Side-chain swaps in a minibinder against a bacterial four helix bundle protein

The binder covered a stretch of mostly helical surface on a bacterial four helix bundle protein. A tryptophan, methionines and small nonpolar residues made up much of this patch, with charged and polar side chains among them. The 89-residue minibinder lay against it using its first two helices.

Target sequence: MNIWKEIMFAIDEVYKITSIFPKEEKYGIAMQMRRSAVSVASNVAEGCARYGKQEKIRFFTISKSSLSELDAQIEISFRLGFIKDNEYNQMIDKLERISCMLQGLINSQKKAKLLSCANT

Starting binder: DDEEIIELIESILKIIKIILKDIAELKEAKKDNDDEDEREELKRLLKEDKGPLKNLKRFYKILKAELFGDDDDDFEELIEALLLLLELQ

Predicted structure:
């Protein structure tokens, strides 16, 4: 499972879904959703680029927070009638997969941090 | 594996392109907007978009250096980053 590919698919879908939102939301919730989706990717990339496991974990955690924001924004948009049932269900399933992958990424870095600190 | 690095680079460039398009749209909306509260919100969104763009450009630069063999002592961090992204497949 490639977390980066899943995040890229989620970004593509968010842009597709939000492109048909009411014009009033173009710079409202539609923009917020797109920003949140991109933030998930950029913080994963930053975590990968950072030196040190603690910094990696910090940015992966920020990415997970951005994913939680996106999840809430999708829920709001669905309740407002901007997202169809099938798109909503598919998106929620995708976000849950990404969330599990992010947690796995964080946990793997905690394990590597302990091994790095096992300099005894 | 150069092919996986190339695919990662391509996807990063795609996201950068998306962010640049959003920035252009926000700038256009700000110029045409007489509502001062809305203009200020658009300014805030533009400022917030610059962080992710900077982060992705930096990661792209690191991956590009790895692919084309720039002599950089950061190669261990780059390899670790690539392995992390690839191992979560």
């Amino acid at each position: 499972m490639n977390i980066w590919k899943e995040i890229m698919f989620a970004i593509d879908e968010v842009y597709k879904i939000t492109s048909i939102f009411p014009k009033e939301e173009k710079y409202g919730i539609a923009m917020q959703m797109r920003r949140s989706a991109v933030s998930v990717a950029s913080n994963v990339a930053e975590g990968c680029a950072r030196y040190g496991k603690q910094e990696k974990i910090r940015f992966f955690t920020i990415s997970k927070s951005s994913l939680s924001e996106l999840d809430a924004q999708i829920e709001i948009s669905f309740r407002l009638g901007f997202i169809k049932d099938n798109e909503y269900n598919q998106m929620i399933d995708k976000l849950e997969r990404i969330s599990c992958m992010l947690q796995g990424l964080i946990n793997s870095q905690k394990k590597a941090k302990l091994l790095s600190c096992a300099n005894t | 594996d150069d092919e996986e690095i190339i695919e990662l680079i391509e996807s990063i460039l795609k996201i950068i392109k998306i962010i640049l398009k959003d920035i252009a749209e926000l700038k256009e909306a700000k110029k045409d907007n007489d509502d001062e509260d809305e203009r200020e919100e658009l300014k805030r969104l533009l400022k917030e978009d610059k962080g992710p763009l900077k982060n992705l450009k930096r990661f792209y630069k690191i991956l590009k250096a790895e692919l084309f063999g720039d002599d950089d002592d950061d190669f261990e961090e780059l390899i670790e980053a690539l392995l992390l992204l690839l191992e979560l497949q």

Nothing was measured in a lab, so every structure and outcome here was a computed prediction. Each step made one swap in the parent sequence, meaning the best design up to that point.

The first step was I to T at position 15, in the binder's first helix, where the isoleucine rested against the target's W4, M8 and I11. Against the parent sequence, it likely lost on predicted binding. The threonine variant could not be placed reliably on the target, so its contacts were unknown. A hydroxyl was presumably a poor match for such greasy neighbours.

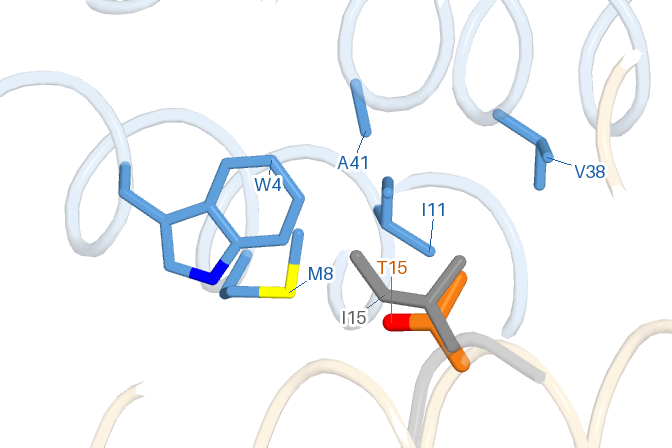
I to T at position 15, with the old side chain gray, the new one orange, and target residues including W4, M8 and I11 blue. In every panel, a dashed line is a polar contact in that particular model; the text counts only contacts that most of the models share.

Next came S to I at position 11, one turn earlier. The serine hydrogen-bonded to the target's W4 and touched M8. This change helped predicted binding greatly and was carried forward. The isoleucine nestled against the target's W4, K5 and M8, and the binder shifted, bringing its F59 onto W4 while its I15 came off. Nonpolar coverage of this patch was probably worth more than the hydrogen bond.

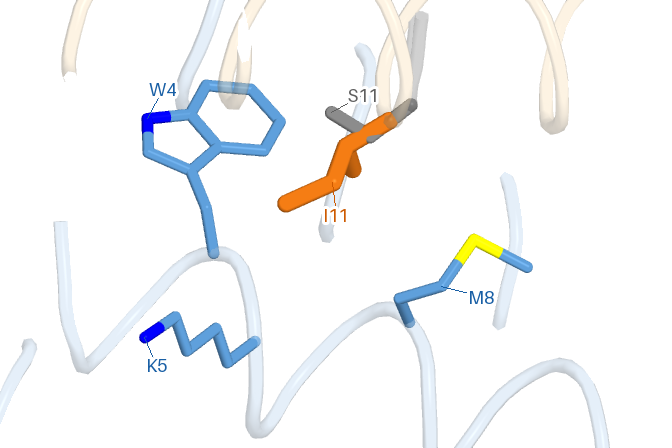
S to I at position 11, with target W4, K5 and M8.

Then that isoleucine, lying on the target's W4, K5 and M8, was swapped: I to K at position 11. My read of the prediction was a probable large loss in affinity. No dependable pose emerged. Putting a positive charge on a nonpolar patch, right beside the target's own K5, was a plausible cause.

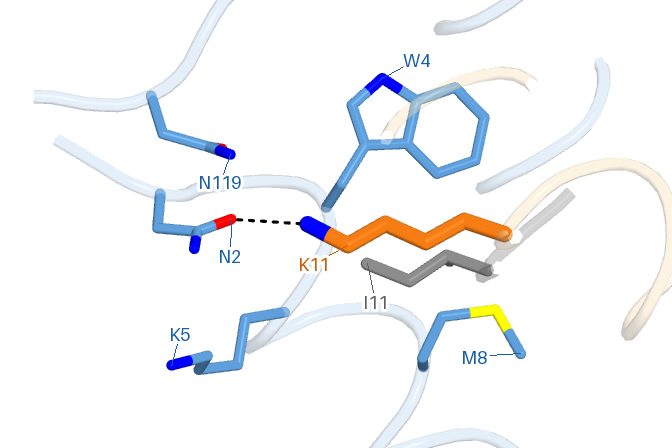
I to K at position 11, with target W4, K5 and M8.

L to F at position 8 replaced a first-helix leucine that touched the target's M1 and W4. The change seemed to hurt badly in the prediction. Phenylalanine kept the same partners, and the binder's E7 settled against the target's K5, so the contacts did not explain the drop. A rigid ring may simply have fitted less well.

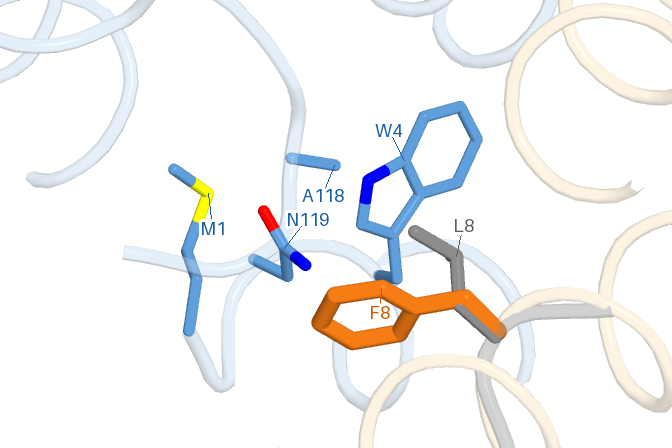
L to F at position 8, with target M1 and W4.

The following step, I to T at position 12, concerned another binder residue leaning on the target's W4. This variant was predicted to bind less tightly than the parent sequence. Threonine traded the packing for a hydrogen bond to W4, which again suggested that the tryptophan was better served by hydrocarbon.

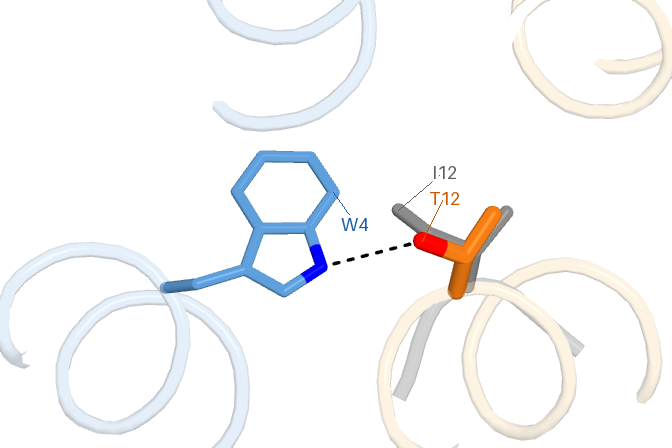
I to T at position 12, with target W4.

In the binder's second helix, R to G at position 58 removed an arginine that formed a salt bridge with the target's E46 but also sat near its positive R50. It likely tied with the parent on predicted binding and was not kept. Glycine made no lasting contact, while the binder's I15 returned to the target's W4. Losing an attraction and a repulsion together may have roughly cancelled out.

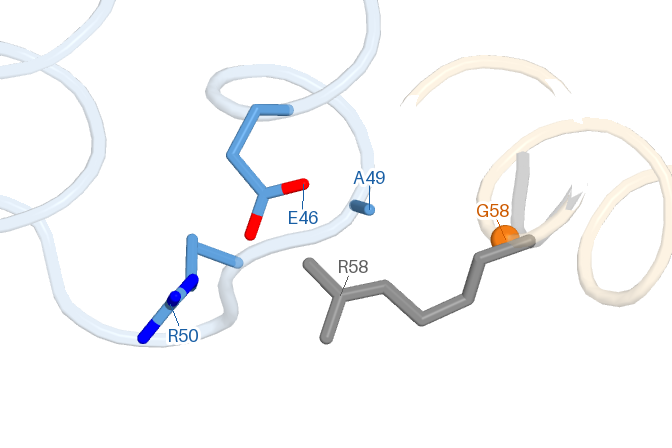
R to G at position 58, with target E46, A49 and R50.

P to R at position 52 replaced a second-helix proline resting on the target's S42. The swap helped predicted binding and joined the parent sequence. Arginine lay along the target's R35 and S42, hydrogen-bonding to S39 and to the backbone of R35. Elsewhere, the binder's I15 gained the target's W4 and A41, while its L26 and L42 left the target's Y27. The added reach and hydrogen bonds apparently outweighed having two positive charges close together, and removing a helical proline may also have helped.

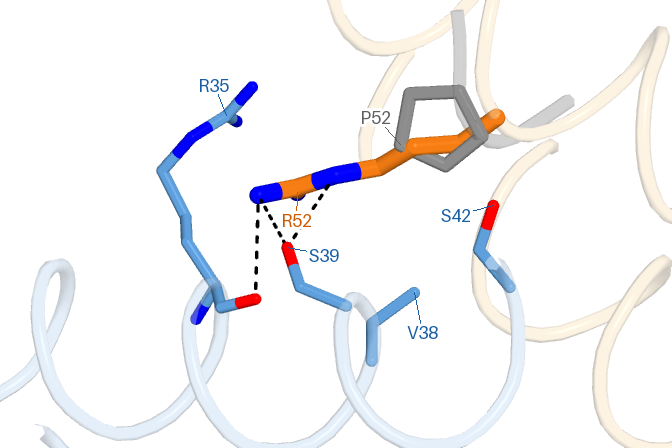
P to R at position 52, with target R35, S39 and S42.

One turn along came N to R at position 55. The asparagine hydrogen-bonded to the target's S42 and touched E46. I read the prediction as probably no real difference, and asparagine stayed. Arginine lay against both residues without the hydrogen bond, and formed no salt bridge with E46, which may be why its charge brought nothing.

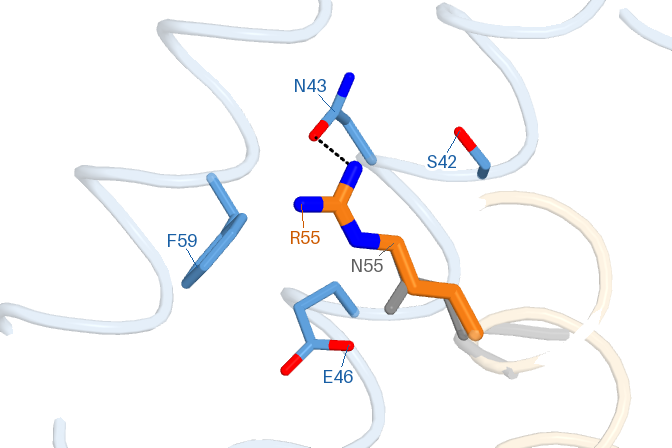
N to R at position 55, with target S42 and E46.

The same asparagine, still beside the target's S42 and E46, was then swapped another way: N to S at position 55. This seemed to help predicted binding, and it was carried forward. Serine touched both residues and hydrogen-bonded to E46 instead of S42. A short hydroxyl side chain paired with a carboxylate plausibly made the better fit.

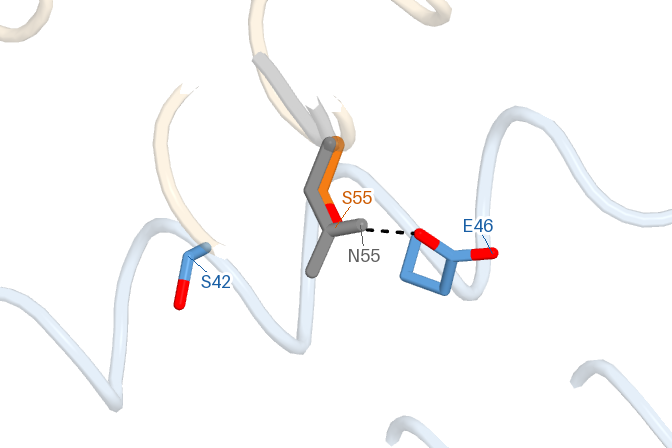
N to S at position 55, with target S42 and E46.

Back in the first helix, D to Y at position 22 replaced an aspartate hydrogen-bonded to the target's Y15. The variant was predicted to bind far less tightly than the parent. The new tyrosine lay on the target's M31 and R35, and both the Y15 bond and the one from binder R52 to target S39 disappeared. The ring's packing apparently could not repay those polar losses.

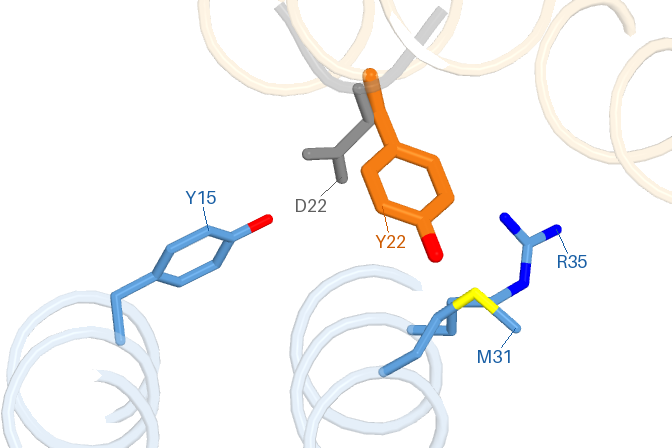
D to Y at position 22, with target Y15, M31 and R35.

Next was L to M at position 45, in the second helix. The leucine sat against the target's M31 and R35, with a backbone hydrogen bond to R35. Against the parent, this was a likely tie in predicted binding, so leucine remained. Methionine preserved those contacts, as suited a similar nonpolar side chain. Binder R52 lost its hydrogen bond to target S39 here too, so that loss alone probably did not explain the previous step.

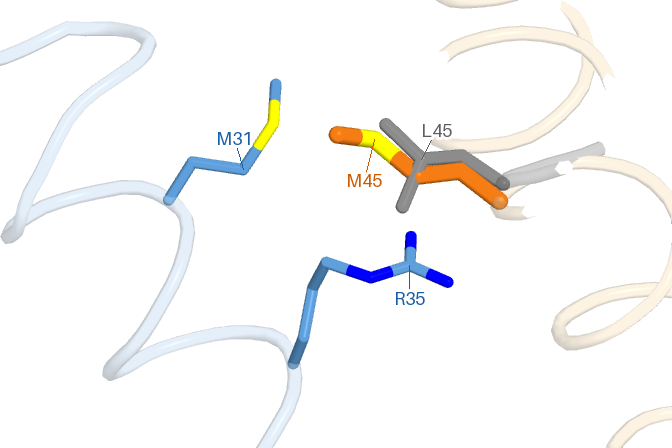
L to M at position 45, with target M31 and R35.

I to V at position 15 shortened the isoleucine that by then touched the target's W4, M8, I11 and A41. The swap was neutral for predicted binding and was not adopted. Valine retained only A41, and the binder's D22 moved from the target's Y15 to a salt bridge with R35. Since valine and threonine are similar in size, polarity looked like the earlier problem here, although the parents differed.

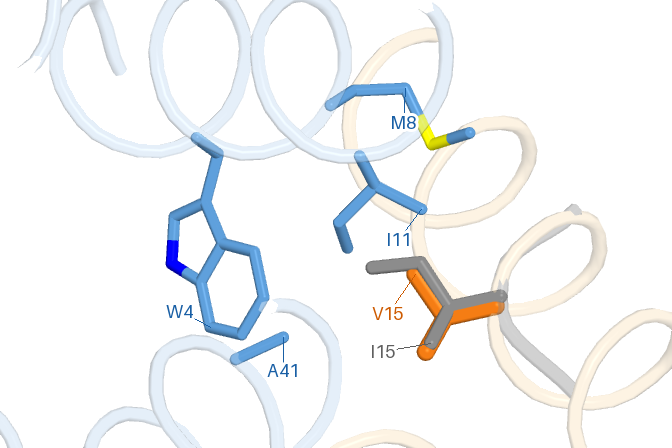
I to V at position 15, with target W4, M8, I11 and A41.

L to W at position 56 enlarged a second-helix residue that rested on the target's A45. My reading of this prediction was a probable steep loss in affinity. Tryptophan reached the target's W4, A41, S42 and A45 and hydrogen-bonded to S42, but the binder's I12 and I15 lost W4, and its I11 lost K5. The bulky ring seemed to have displaced first-helix packing that mattered more than its own.

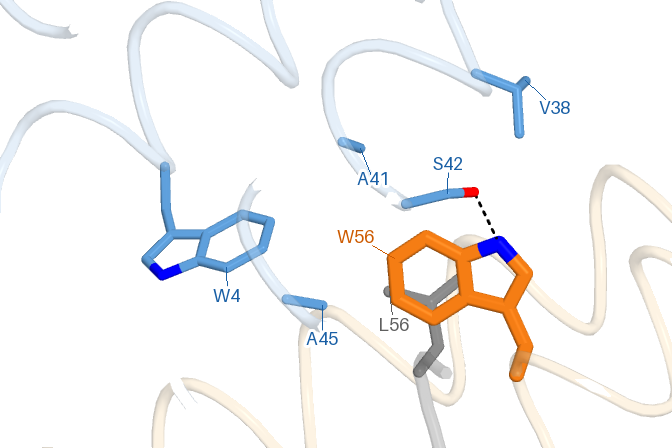
L to W at position 56, with target W4, A41, S42 and A45.

R to K at position 58 revisited the arginine that paired with the target's E46, touched A49 and lay near R50. It seemed to do nothing to predicted binding, and arginine stayed. Lysine kept the salt bridge and the nearby like charge but lost A49. Together with the glycine result, this suggested that the position contributed little overall.

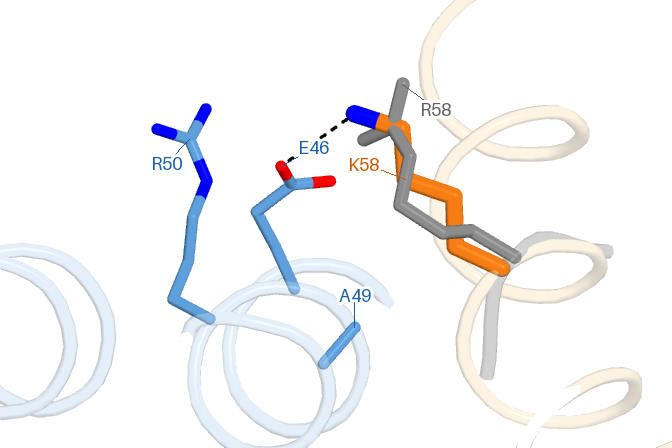
R to K at position 58, with target E46, A49 and R50.

S to F at position 55 replaced the serine that touched the target's S42 and hydrogen-bonded to E46. This variant was expected to bind much less tightly than the parent. Phenylalanine lay on the target's E46 and A49 without the hydrogen bond, and the binder shifted, its I11, I12 and I15 losing the target's K5, W4 and I11 respectively. Since flexible arginine had been tolerated, a rigid, nonpolar ring was a likelier culprit than size alone.

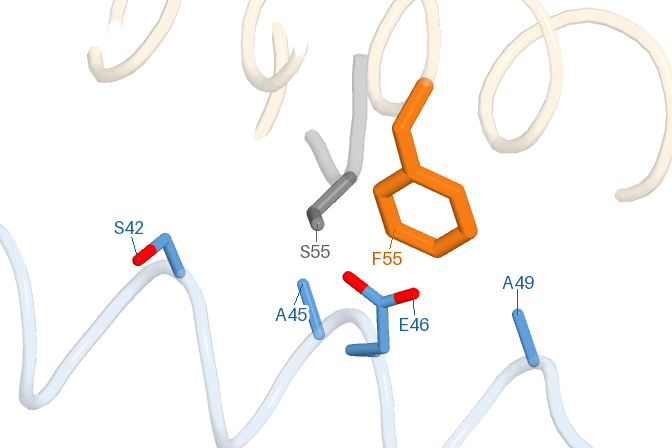
S to F at position 55, with target S42, E46 and A49.

Then came L to W at position 45, where the leucine still lay on the target's M31 and R35. It likely tied with the parent on predicted binding and was not kept. Tryptophan held those contacts and also reached the target's Y27, while binder R52 again lost its hydrogen bond to target S39. This site apparently had room for bulk without rewarding it.

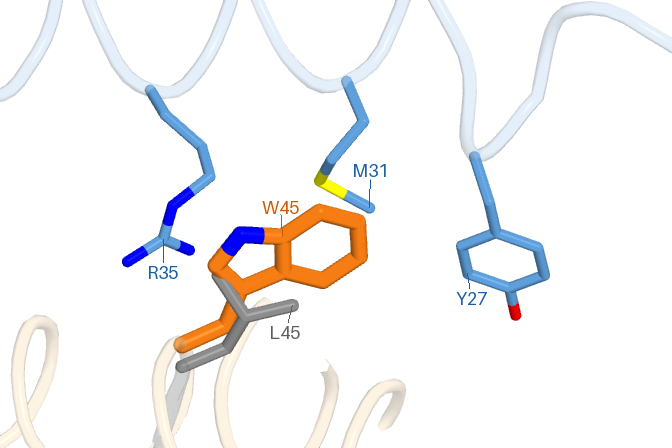
L to W at position 45, with target Y27, M31 and R35.

The best design overall combined S to I at position 11, P to R at position 52 and N to S at position 55. It was predicted to bind far better than the starting binder, with a confidently modelled interface.

Final binder: DDEEIIELIEIILKIIKIILKDIAELKEAKKDNDDEDEREELKRLLKEDKGRLKSLKRFYKILKAELFGDDDDDFEELIEALLLLLELQ

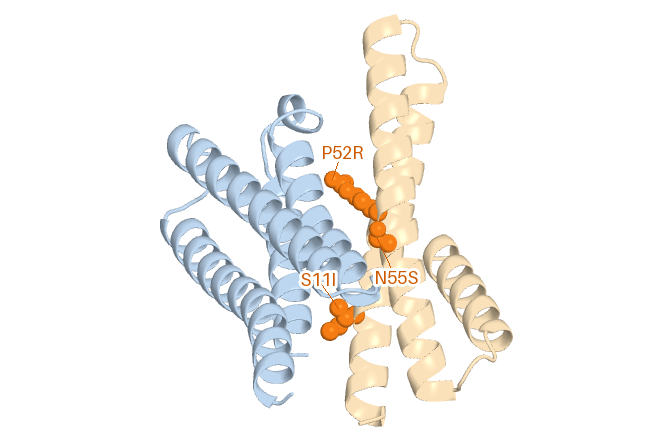
The whole final complex, with the target pale blue, the binder pale orange and the side chains that differ from the start as orange spheres.

For this target, the predictions favored aliphatic side chains around its W4 and M8: leucine at binder position 8, isoleucine at 11 and 12, and isoleucine or valine at 15. Polar or charged residues at 11, 12 and 15 fared worse, as did phenylalanine at 8. Along the target's polar stretch they favored hydrogen bonding, with arginine at binder position 52 reaching R35 and S39, and serine at 55 meeting E46. Aspartate at 22, facing the target's Y15, and leucine at 56, on its A45, were worth keeping. Binder positions 45 and 58 tolerated every swap tried. The clearest thing to avoid was a bulky aromatic at 8, 22, 55 or 56, even where it made new contacts.